Reshaping a minibinder against a condensation domain-containing protein

The surface covered by this binder was built from an exposed, largely apolar helix, the edge of a neighbouring β-strand and a tryptophan near the end of the chain, with arginines along the margins. It belonged to a condensation domain-containing protein from Pseudomonadota. The binder, a 66-residue minibinder, laid a small β-sheet over the helix and ran its C-terminal loop beside the strand. All structures and effects on binding described here were computed, and none was measured.

Target sequence: MNAVDRAIKDEVIAVPLSFAQQRLWFLAQLDPRAAAAYVIPGGVRLRGALHVAALQAALDCIVARHEALRTSFALIEDEPMQIIAEPDAGLALTQVDLSGHAAPEAVLKSLAAEEAGAPFDLSRGPLIRARLLKLAEQEHVLLVTMHHIVSDGWS

Starting binder: DDLIRWSPDDRILWQNFEGVWYRFELTDDGLTLENYGDASPDDIEPDAPPSEPAAGRLEVERIYPL

Co-folded model of the target and the binder:
Amino acid sequence: MNAVDRAIKDEVIAVPLSFAQQRLWFLAQLDPRAAAAYVIPGGVRLRGALHVAALQAALDCIVARHEALRTSFALIEDEPMQIIAEPDAGLALTQVDLSGHAAPEAVLKSLAAEEAGAPFDLSRGPLIRARLLKLAEQEHVLLVTMHHIVSDGWS
Amino acid sequence: DDLIRWSPDDRILWQNFEGVWYRFELTDDGLTLENYGDASPDDIEPDAPPSEPAAGRLEVERIYPL
């Protein structure tokens, strides 16, 4: 057995689902289009000077601390299993600059609705996403969206 | 110092930036962010954590839920 085989084994940490996770996973299998109904939209408006690097560091730290935020779900021998990614991948913070837009509040509403309505693929992580919308030099909106299965995983 | 502190149950991250404490909370309703001003996390371990943001710093308004 060589180093490549060991690295592949180390990339896959498979753990059984909790009862709450099994319920949500099963519902997603029955109707994949209904998966959007299990999205938890979150967001805050930020007024003042925002240091984006500090925000990024906080988000990366949160993801590193919580295995549920790095978990996807795969069948192994017909059993759904949690697949837990490494803690150092961070959380991508997609940035959109609306400060030059004629109607930034309308675009914000549209982007927030799109984010809240976009389903997650439970077999492909991450099951959390973040978007930072700049409305003006000292006005931002941070959207953080998760799948419900993530919150049921940390109990 | 840039300080990062975790609550004992790992659900609350405290981050200090330029003398202001920000509270990131992971709940069953998602991730939230709140400004606590210069109130140290050590001072909010009593029965009631601070709930009012400090004036004059980054102001935070929750836009979800609803």
């Amino acid at each position: 057995m060589n180093a490549v085989d060991r690295a592949i084994k180390d990339e896959v940490i498979a753990v059984p689902l909790s009862f709450a996770q099994q319920r949500l996973w099963f519902l997603a299998q029955l109707d994949p289009r209904a998966a959007a109904a299990y999205v938890i939209p979150g967001g805050v408006r930020l007024r003042g000077a925002l240091h984006v690097a500090a925000l990024q560091a906080a988000l990366d730290c949160i993801v590193a601390r919580h295995e549920a935020l790095r978990t996807s779900f795969a069948l192994i021998e017909d059993e759904p299993m949690q697949i837990i990614a490494e803690p150092d991948a961070g959380l991508a913070l997609t940035q959109v600059d609306l400060s030059g837009h004629a109607a930034p509040e309308a675009v914000l509403k549209s982007l927030a609705a799109e984010e809240a309505g976009a389903p997650f693929d439970l077999s492909r992580g991450p099951l959390i996403r973040a978007r930072l919308l700049k409305l003006a030099e000292q006005e931002h909106v941070l959207l953080v969206t998760m799948h419900h299965i993530v919150s049921d995983g940390w109990s | 110092d840039d300080l990062i502190r975790w609550s004992p149950d790992d659900r609350i991250l405290w981050q200090n930036f330029e003398g202001v404490w920000y509270r990131f909370e992971l709940t069953d309703d998602g991730l939230t962010l709140e400004n606590y001003g210069d109130a140290s996390p050590d001072d909010i371990e009593p029965d009631a954590p601070p709930s009012e943001p400090a004036a004059g710093r980054l102001e935070v308004e929750r836009i979800y839920p609803l």

In each round, a script made several swaps in the running best, which at first was the starting binder. Swaps always refer to binder residues.

1. Arg11→Glu, Gln15→Tyr and Leu58→Tyr had a strongly negative predicted effect and were dropped. Loop residue Arg11 had rested on the target's Trp154, Gln15 in the second strand had hydrogen-bonded to the backbone of target Ala54, and loop residue Leu58 had lain against target Leu46 and Gly48. The variant could not be placed reliably, so the charge reversal and the two bulky rings remained equally suspect.

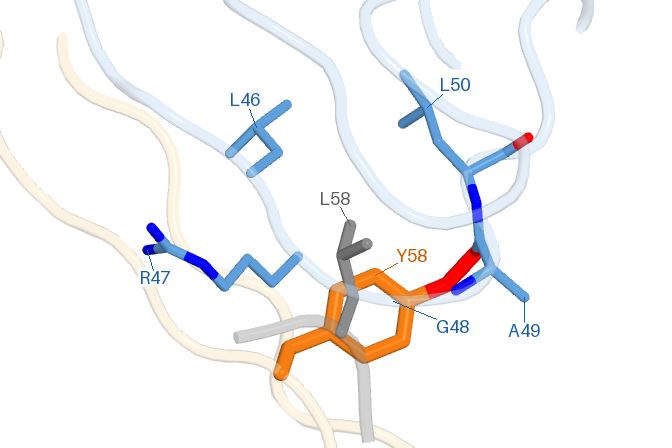
Leu58→Tyr near target Leu46, Gly48 and Leu50, with the old side chain in gray, the new one in orange and target residues in blue. In every panel, a dashed line is a polar contact in that particular model; the discussion ignores those that don't recur across predictions.

2. With Leu26→Tyr, Leu58→Met and Glu59→Ser, predicted affinity was lower, and the starting binder stayed. In the C-terminal loop, Met58 extended its reach to target Arg47 and Leu50, while Ser59 kept the main-chain hydrogen bond to Arg47. In the third strand, Tyr26 retained target Trp154 but lost His66, and the binder's Trp6 and Arg11 also slipped off His66 and Trp154, respectively. The rigid ring may have fitted that corner poorly.

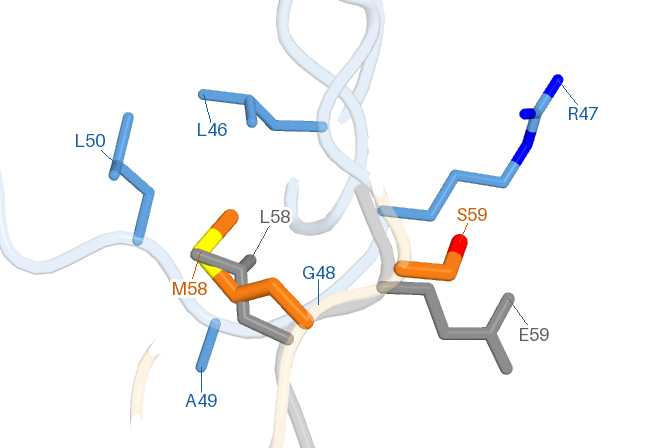
Leu58→Met and Glu59→Ser beside the target stretch from Leu46 to Leu50.

3. Phe24→Ala, Leu33→Phe and Tyr64→Phe improved the modelled interface, and all were carried forward. Phe24, in the third strand, had covered target Leu55, Ala58 and Ile62, whereas alanine only grazed the last two. On the adjacent strand, Leu33 had touched target Val44, but Phe33 settled onto Leu50, Ala54, Leu55 and Ala58. One ring seemed to have made room for another. In the tail, Phe64 kept tyrosine's contacts with target Pro41, Gly42 and Gly43 and added Ala112, Ala116 and Leu143, an apolar niche that plausibly suited a ring without a hydroxyl. No swap could be credited alone.

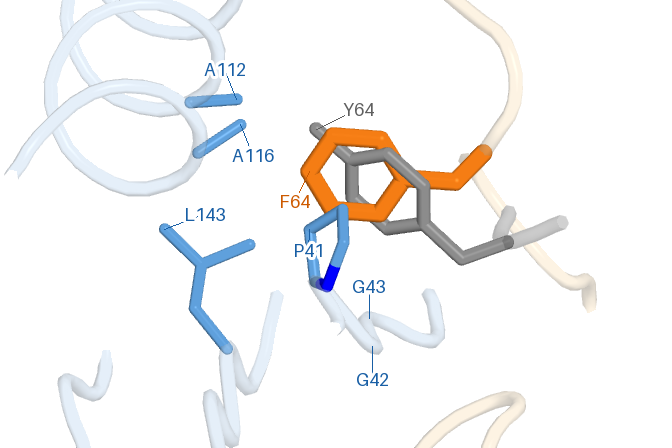
Tyr64→Phe among target Pro41, Gly42, Gly43, Ala112, Ala116 and Leu143.

4. Predicted affinity was higher with Phe17→Tyr, Leu26→Met and Gly56→Glu, and this variant became the running best. Tyr17, in the second strand, covered target His51, Ala53, Ala54 and Ala57 just as phenylalanine had. Gly56 had brushed target Ala49, and Glu56 made no lasting contact from its loop. The clearest change was at position 26, where leucine had come to lie on target Val144 and Trp154, and methionine instead spanned Ile62, His66 and Trp154. A backbone hydrogen bond to Trp154 passed from binder residue 26 to Thr27. Methionine's flexible, apolar chain may have suited this uneven corner, though it was not tested alone.

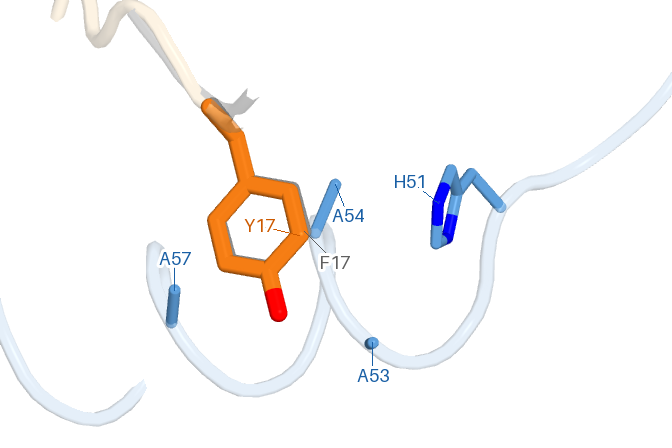
Phe17→Tyr over target His51, Ala53, Ala54 and Ala57.

5. Ile4→Val, Pro8→Glu and Ala39→Leu left predicted affinity essentially unchanged and were not adopted. In the first strand, valine sat on target Cys61 as isoleucine had, so a slightly smaller branched side chain appeared sufficient. Loop positions 8 and 39 had no persistent contact with the target before or after.

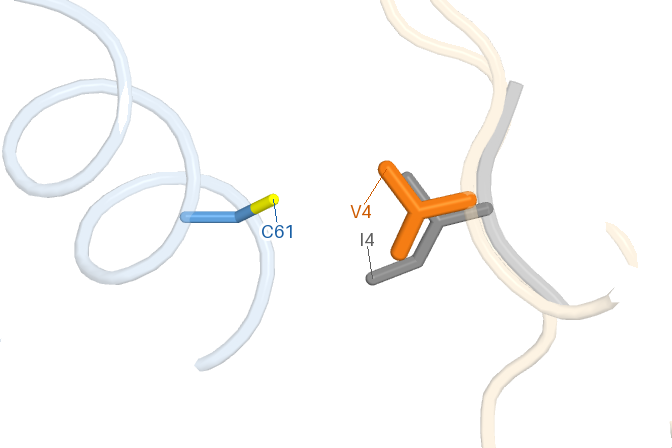
Ile4→Val next to target Cys61.

6. The modelled interface deteriorated sharply with Ala24→Glu, Asp29→Glu and Glu61→Asp, so the running best stood. In the C-terminal loop, Glu61 had formed salt bridges with target Arg45 and Arg47 and a main-chain hydrogen bond with Arg45. Aspartate, equally charged but shorter, held none of these. Loop residue Asp29 had paired its backbone with target Gly43, which Glu29 merely skimmed. Glu24 pressed on target Ala58, bringing a carboxylate to an apolar face where it was probably costly to bury.

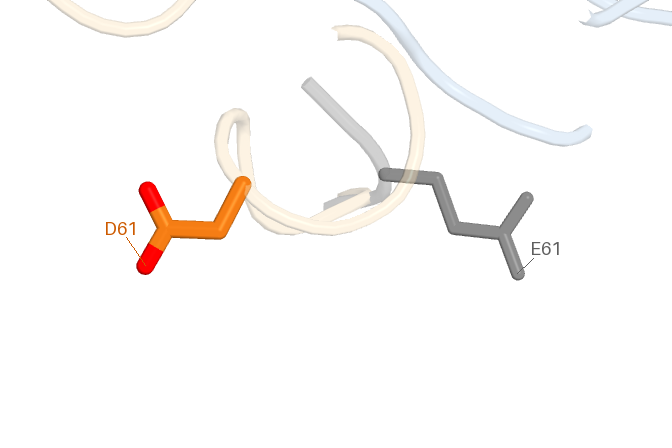
Glu61→Asp, with the old binder laid onto the new pose and no target residue near enough to be drawn.

7. Ala24→Ile, Leu31→Lys and Phe33→Tyr were expected to reduce affinity greatly and were discarded. Leu31, in the fourth strand, had nestled among target Ile62, Leu142, Val144 and Trp154, an unpromising place for a charge. Tyr33 added a hydroxyl to the ring that had lain by target Leu50 and Leu55, and Ile24 may have refilled space that this ring needed. These remained inferences, since no dependable pose emerged.

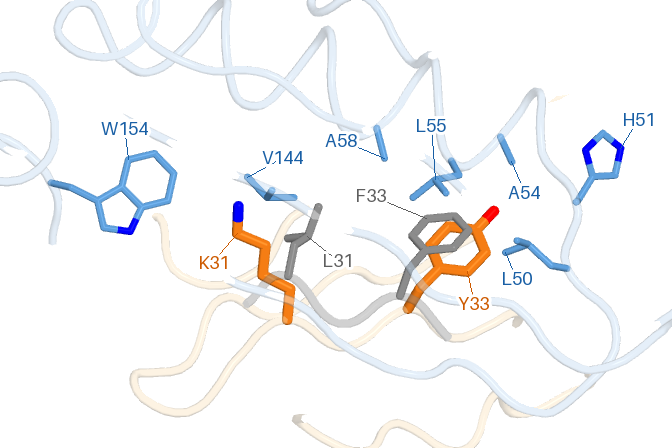
Phe33→Tyr and Leu31→Lys near target Leu50, Leu55, Ala58, Val144 and Trp154.

8. For Ile4→Val, Arg11→Leu and Phe33→Met, the predicted effect was strongly negative, and nothing was kept. The binder's position became uncertain. Val4 had been tolerated against target Cys61 in round 5, which pointed towards the other swaps. Leucine lacked the polar group with which Arg11 had been hydrogen-bonding to the backbone of target Trp154, and methionine could not offer Phe33's broad, flat face to the helix.

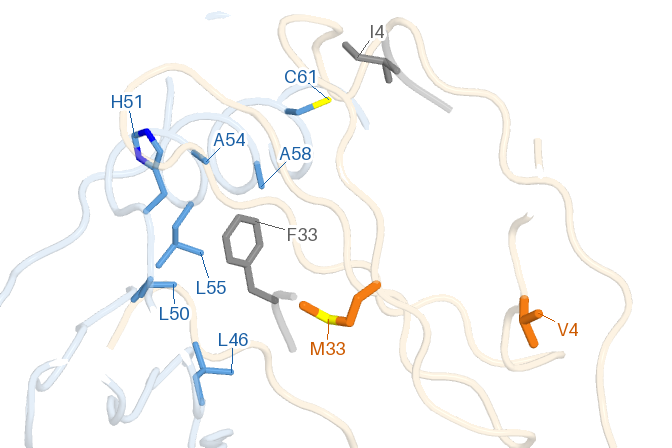
Phe33→Met and Ile4→Val, laid onto the earlier design's pose, near target Leu50, Ala54, Leu55, Ala58 and Cys61.

9. Ala24→Glu, Glu61→Asp and Leu66→Ala gave much lower predicted affinity and were set aside. As in round 6, Glu24 lay on target Ala58 and Asp61 let go of the target's Arg45 and Arg47. The terminal Leu66 had covered target Ala112 and Ala113, which alanine no longer reached. The repeat implicated the shared swaps at 24 and 61 without separating them.

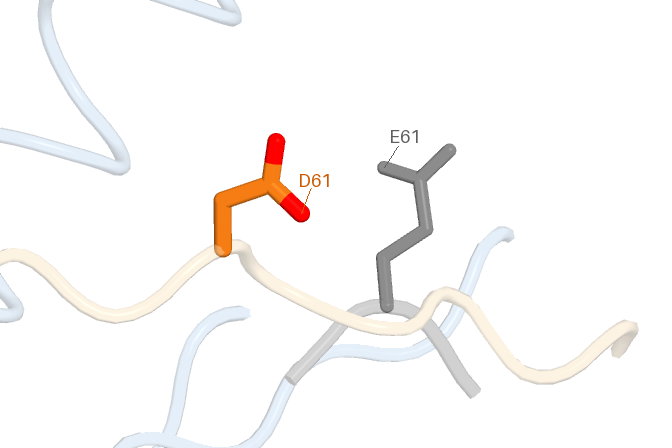
Glu61→Asp, with the old binder superposed on the new pose and no target residue within drawing range.

10. Arg11→His, Glu18→Phe and Glu61→Ala caused the modelled interface to deteriorate severely, leaving the running best in place. No convincing binding mode was found. Alanine could not replace Glu61's salt bridges to target Arg45 and Arg47, and histidine was perhaps too short to copy Arg11's bond to target Trp154. Loop residue Glu18 had scarcely met target His51, so its contacts said little about the effect of phenylalanine.

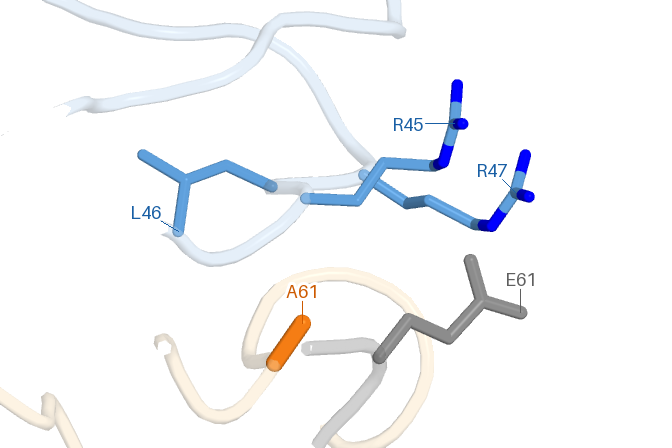
Glu61→Ala, laid onto the earlier design's pose, beside target Arg45, Leu46 and Arg47.

11. Predicted affinity fell steeply with Tyr17→Leu, Tyr22→Trp and Phe33→Gln, and none was retained. These rings, on neighbouring strands, had clustered around target Ala54, with Tyr17 and Tyr22 also touching His51. The swaps removed one ring, enlarged another and put a polar amide where Phe33 had met target Leu50 and Leu55. Disruption of the cluster was a likely cause, but there was no trustworthy pose to confirm it.

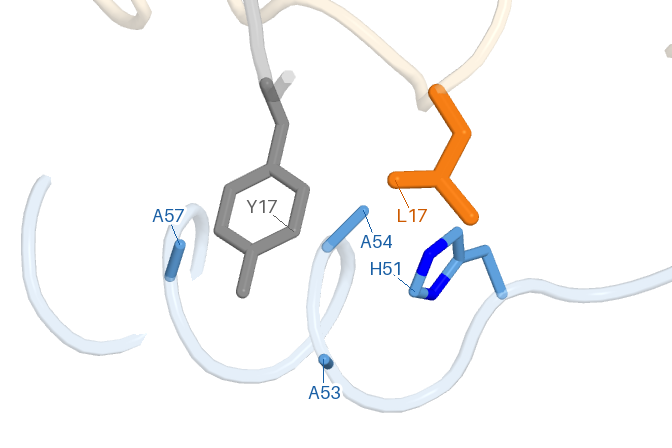
Tyr17→Leu, laid onto the earlier design's pose, over target His51, Ala53, Ala54 and Ala57.

12. Ile4→Asp, Gln15→Lys and Glu61→Tyr were expected to reduce affinity and were not taken up. Asp4 all but lost target Cys61. Lys15 lay along target Ala57 and Ala58 but lacked Gln15's hydrogen bond to the Ala58 backbone. Tyr61 gave up the salt bridges, yet leaned on target Arg45 and Arg47 and preserved the main-chain bond to Arg45. That may explain why the loss was milder than in the rounds with aspartate or alanine there.

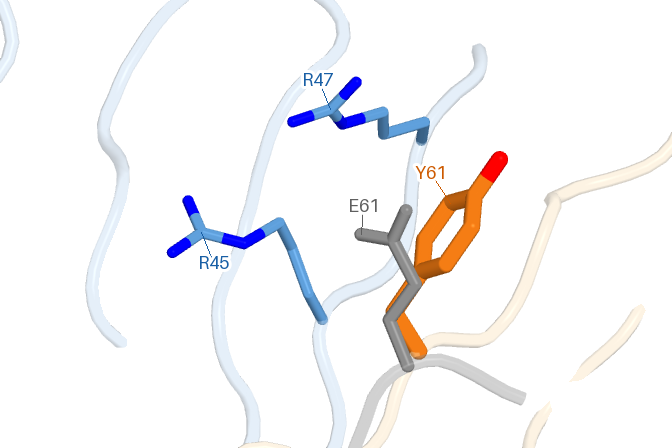
Glu61→Tyr against target Arg45 and Arg47.

13. The predicted effect of Tyr17→Gln, Met26→Trp and Gly30→Ile was markedly negative, and the running best was unchanged. Gly30, in the fourth strand, had passed close to target Gly42, Gly43, Val44 and Trp154, probably leaving little room for a branched side chain. Tryptophan may likewise have crowded Met26's place by target Ile62 and His66, while Gln17 removed a ring from the helix face. Without a credible pose, these causes could not be distinguished.

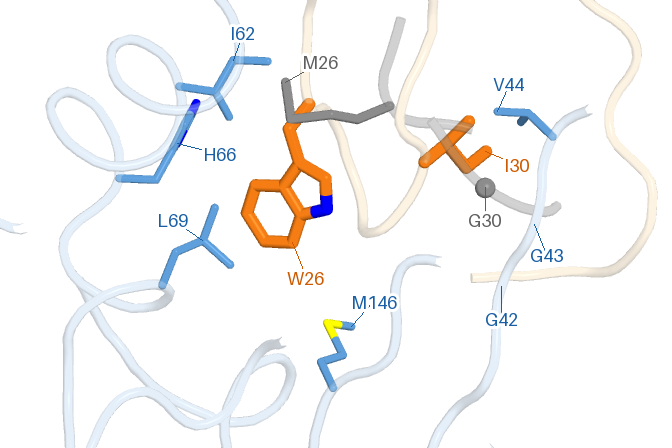
Met26→Trp and Gly30→Ile near target Gly42, Gly43, Val44, Ile62 and His66.

14. With Arg11→His, Tyr22→His and Leu66→Ile, predicted affinity was far lower, and the variant was dropped. His11 lost arginine's bond to target Trp154, His22 lost tyrosine's hold on target His51 and Ala54, and Ile66 only grazed target Ala112. The whole binder shifted, bringing its Leu3 and Ile4 onto the helix while its Leu13 left target Ala58 and Cys61. Smaller side chains at the rim may have been unable to hold the sheet in position.

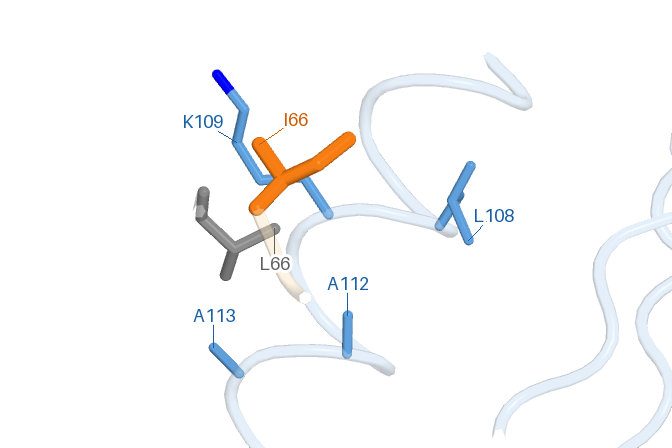
Leu66→Ile near target Leu108, Lys109, Ala112 and Ala113.

15. The modelled interface deteriorated with Tyr17→Phe, Phe33→Leu and Phe64→Leu, which were also rejected. The first two restored starting residues. Phe17 stayed on the helix but lost target His51, and Leu33 kept target Ala54 and Leu55 but not Leu50 or Ala58. Leu64 disengaged from the niche between target Pro41, Ala116 and Leu143. Leucine was as apolar as the rings it replaced, which suggested that size and shape mattered at 33 and 64.

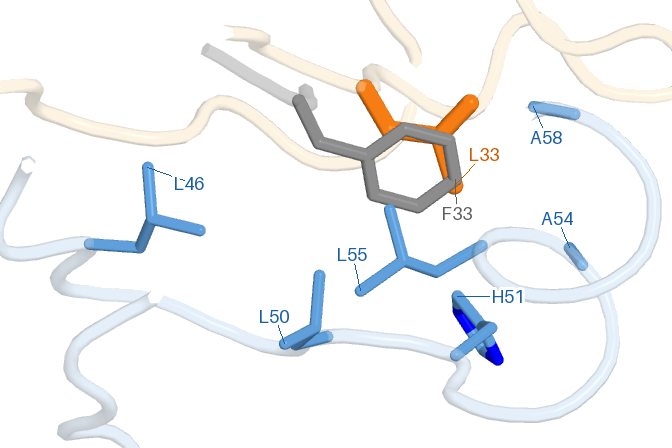
Phe33→Leu among target Leu50, Ala54, Leu55 and Ala58.

16. Trp6→Asp, Gly30→Asn and Arg62→Gln were expected to reduce affinity drastically and were not kept. Trp6, in the first strand, had spread across target Cys61, Ile62 and Arg65. Aspartate might have paired with that arginine, but could not cover the apolar surface. Asn30 again added bulk at a close approach, and loop residue Arg62 had only brushed target Gly43 and Val44. The variant found no secure placement, so the responsibility stayed unresolved.

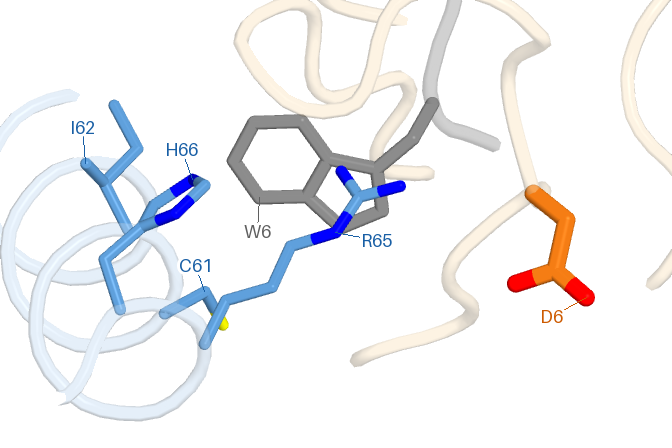
Trp6→Asp beside target Cys61, Ile62, Arg65 and His66.

The best design overall was that of round 4, carrying Phe17→Tyr, Phe24→Ala, Leu26→Met, Leu33→Phe, Gly56→Glu and Tyr64→Phe. Its interface was confidently modelled, and its predicted affinity was much higher than the starting binder's.

Final binder: DDLIRWSPDDRILWQNYEGVWYRAEMTDDGLTFENYGDASPDDIEPDAPPSEPAAERLEVERIFPL

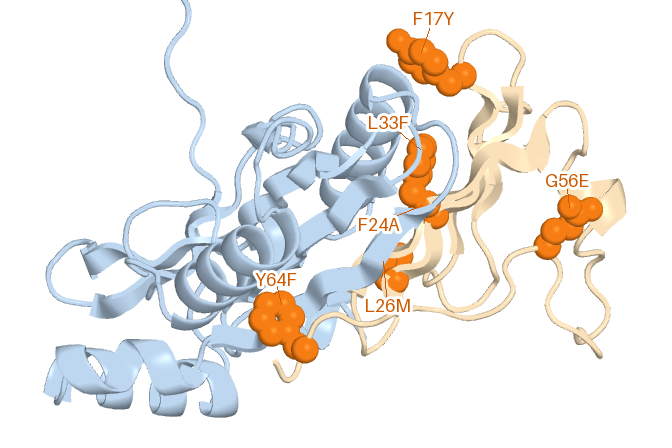
The final complex, with the target in pale blue, the binder in pale orange and side chains differing from the start as orange spheres.

For this target, the predictions favored broad apolar cover of the helix from Ala53 to Ile62. On the binder, that meant phenylalanine at 33 paired with a small residue at 24, aromatic rings at 6, 17 and 22, leucine at 13 and 31, and isoleucine or valine at 4. Flexible Met26 suited the corner by target Trp154, and Phe64 and Leu66 held the tail against the helix bearing target Ala112. The preferred polar anchors were Glu61 facing the target's Arg45 and Arg47, Arg11 and Gln15 reaching its backbone, and Asp10 paired with its Arg65, along with main-chain bonds from binder residues 29, 61 and 63 to the exposed strand. Although every swap was judged in company, the predictions argued against charge at binder positions 24 and 31, bulk at 26 and 30, shorter side chains at 11 and 61, and giving up the phenylalanines at 33 and 64.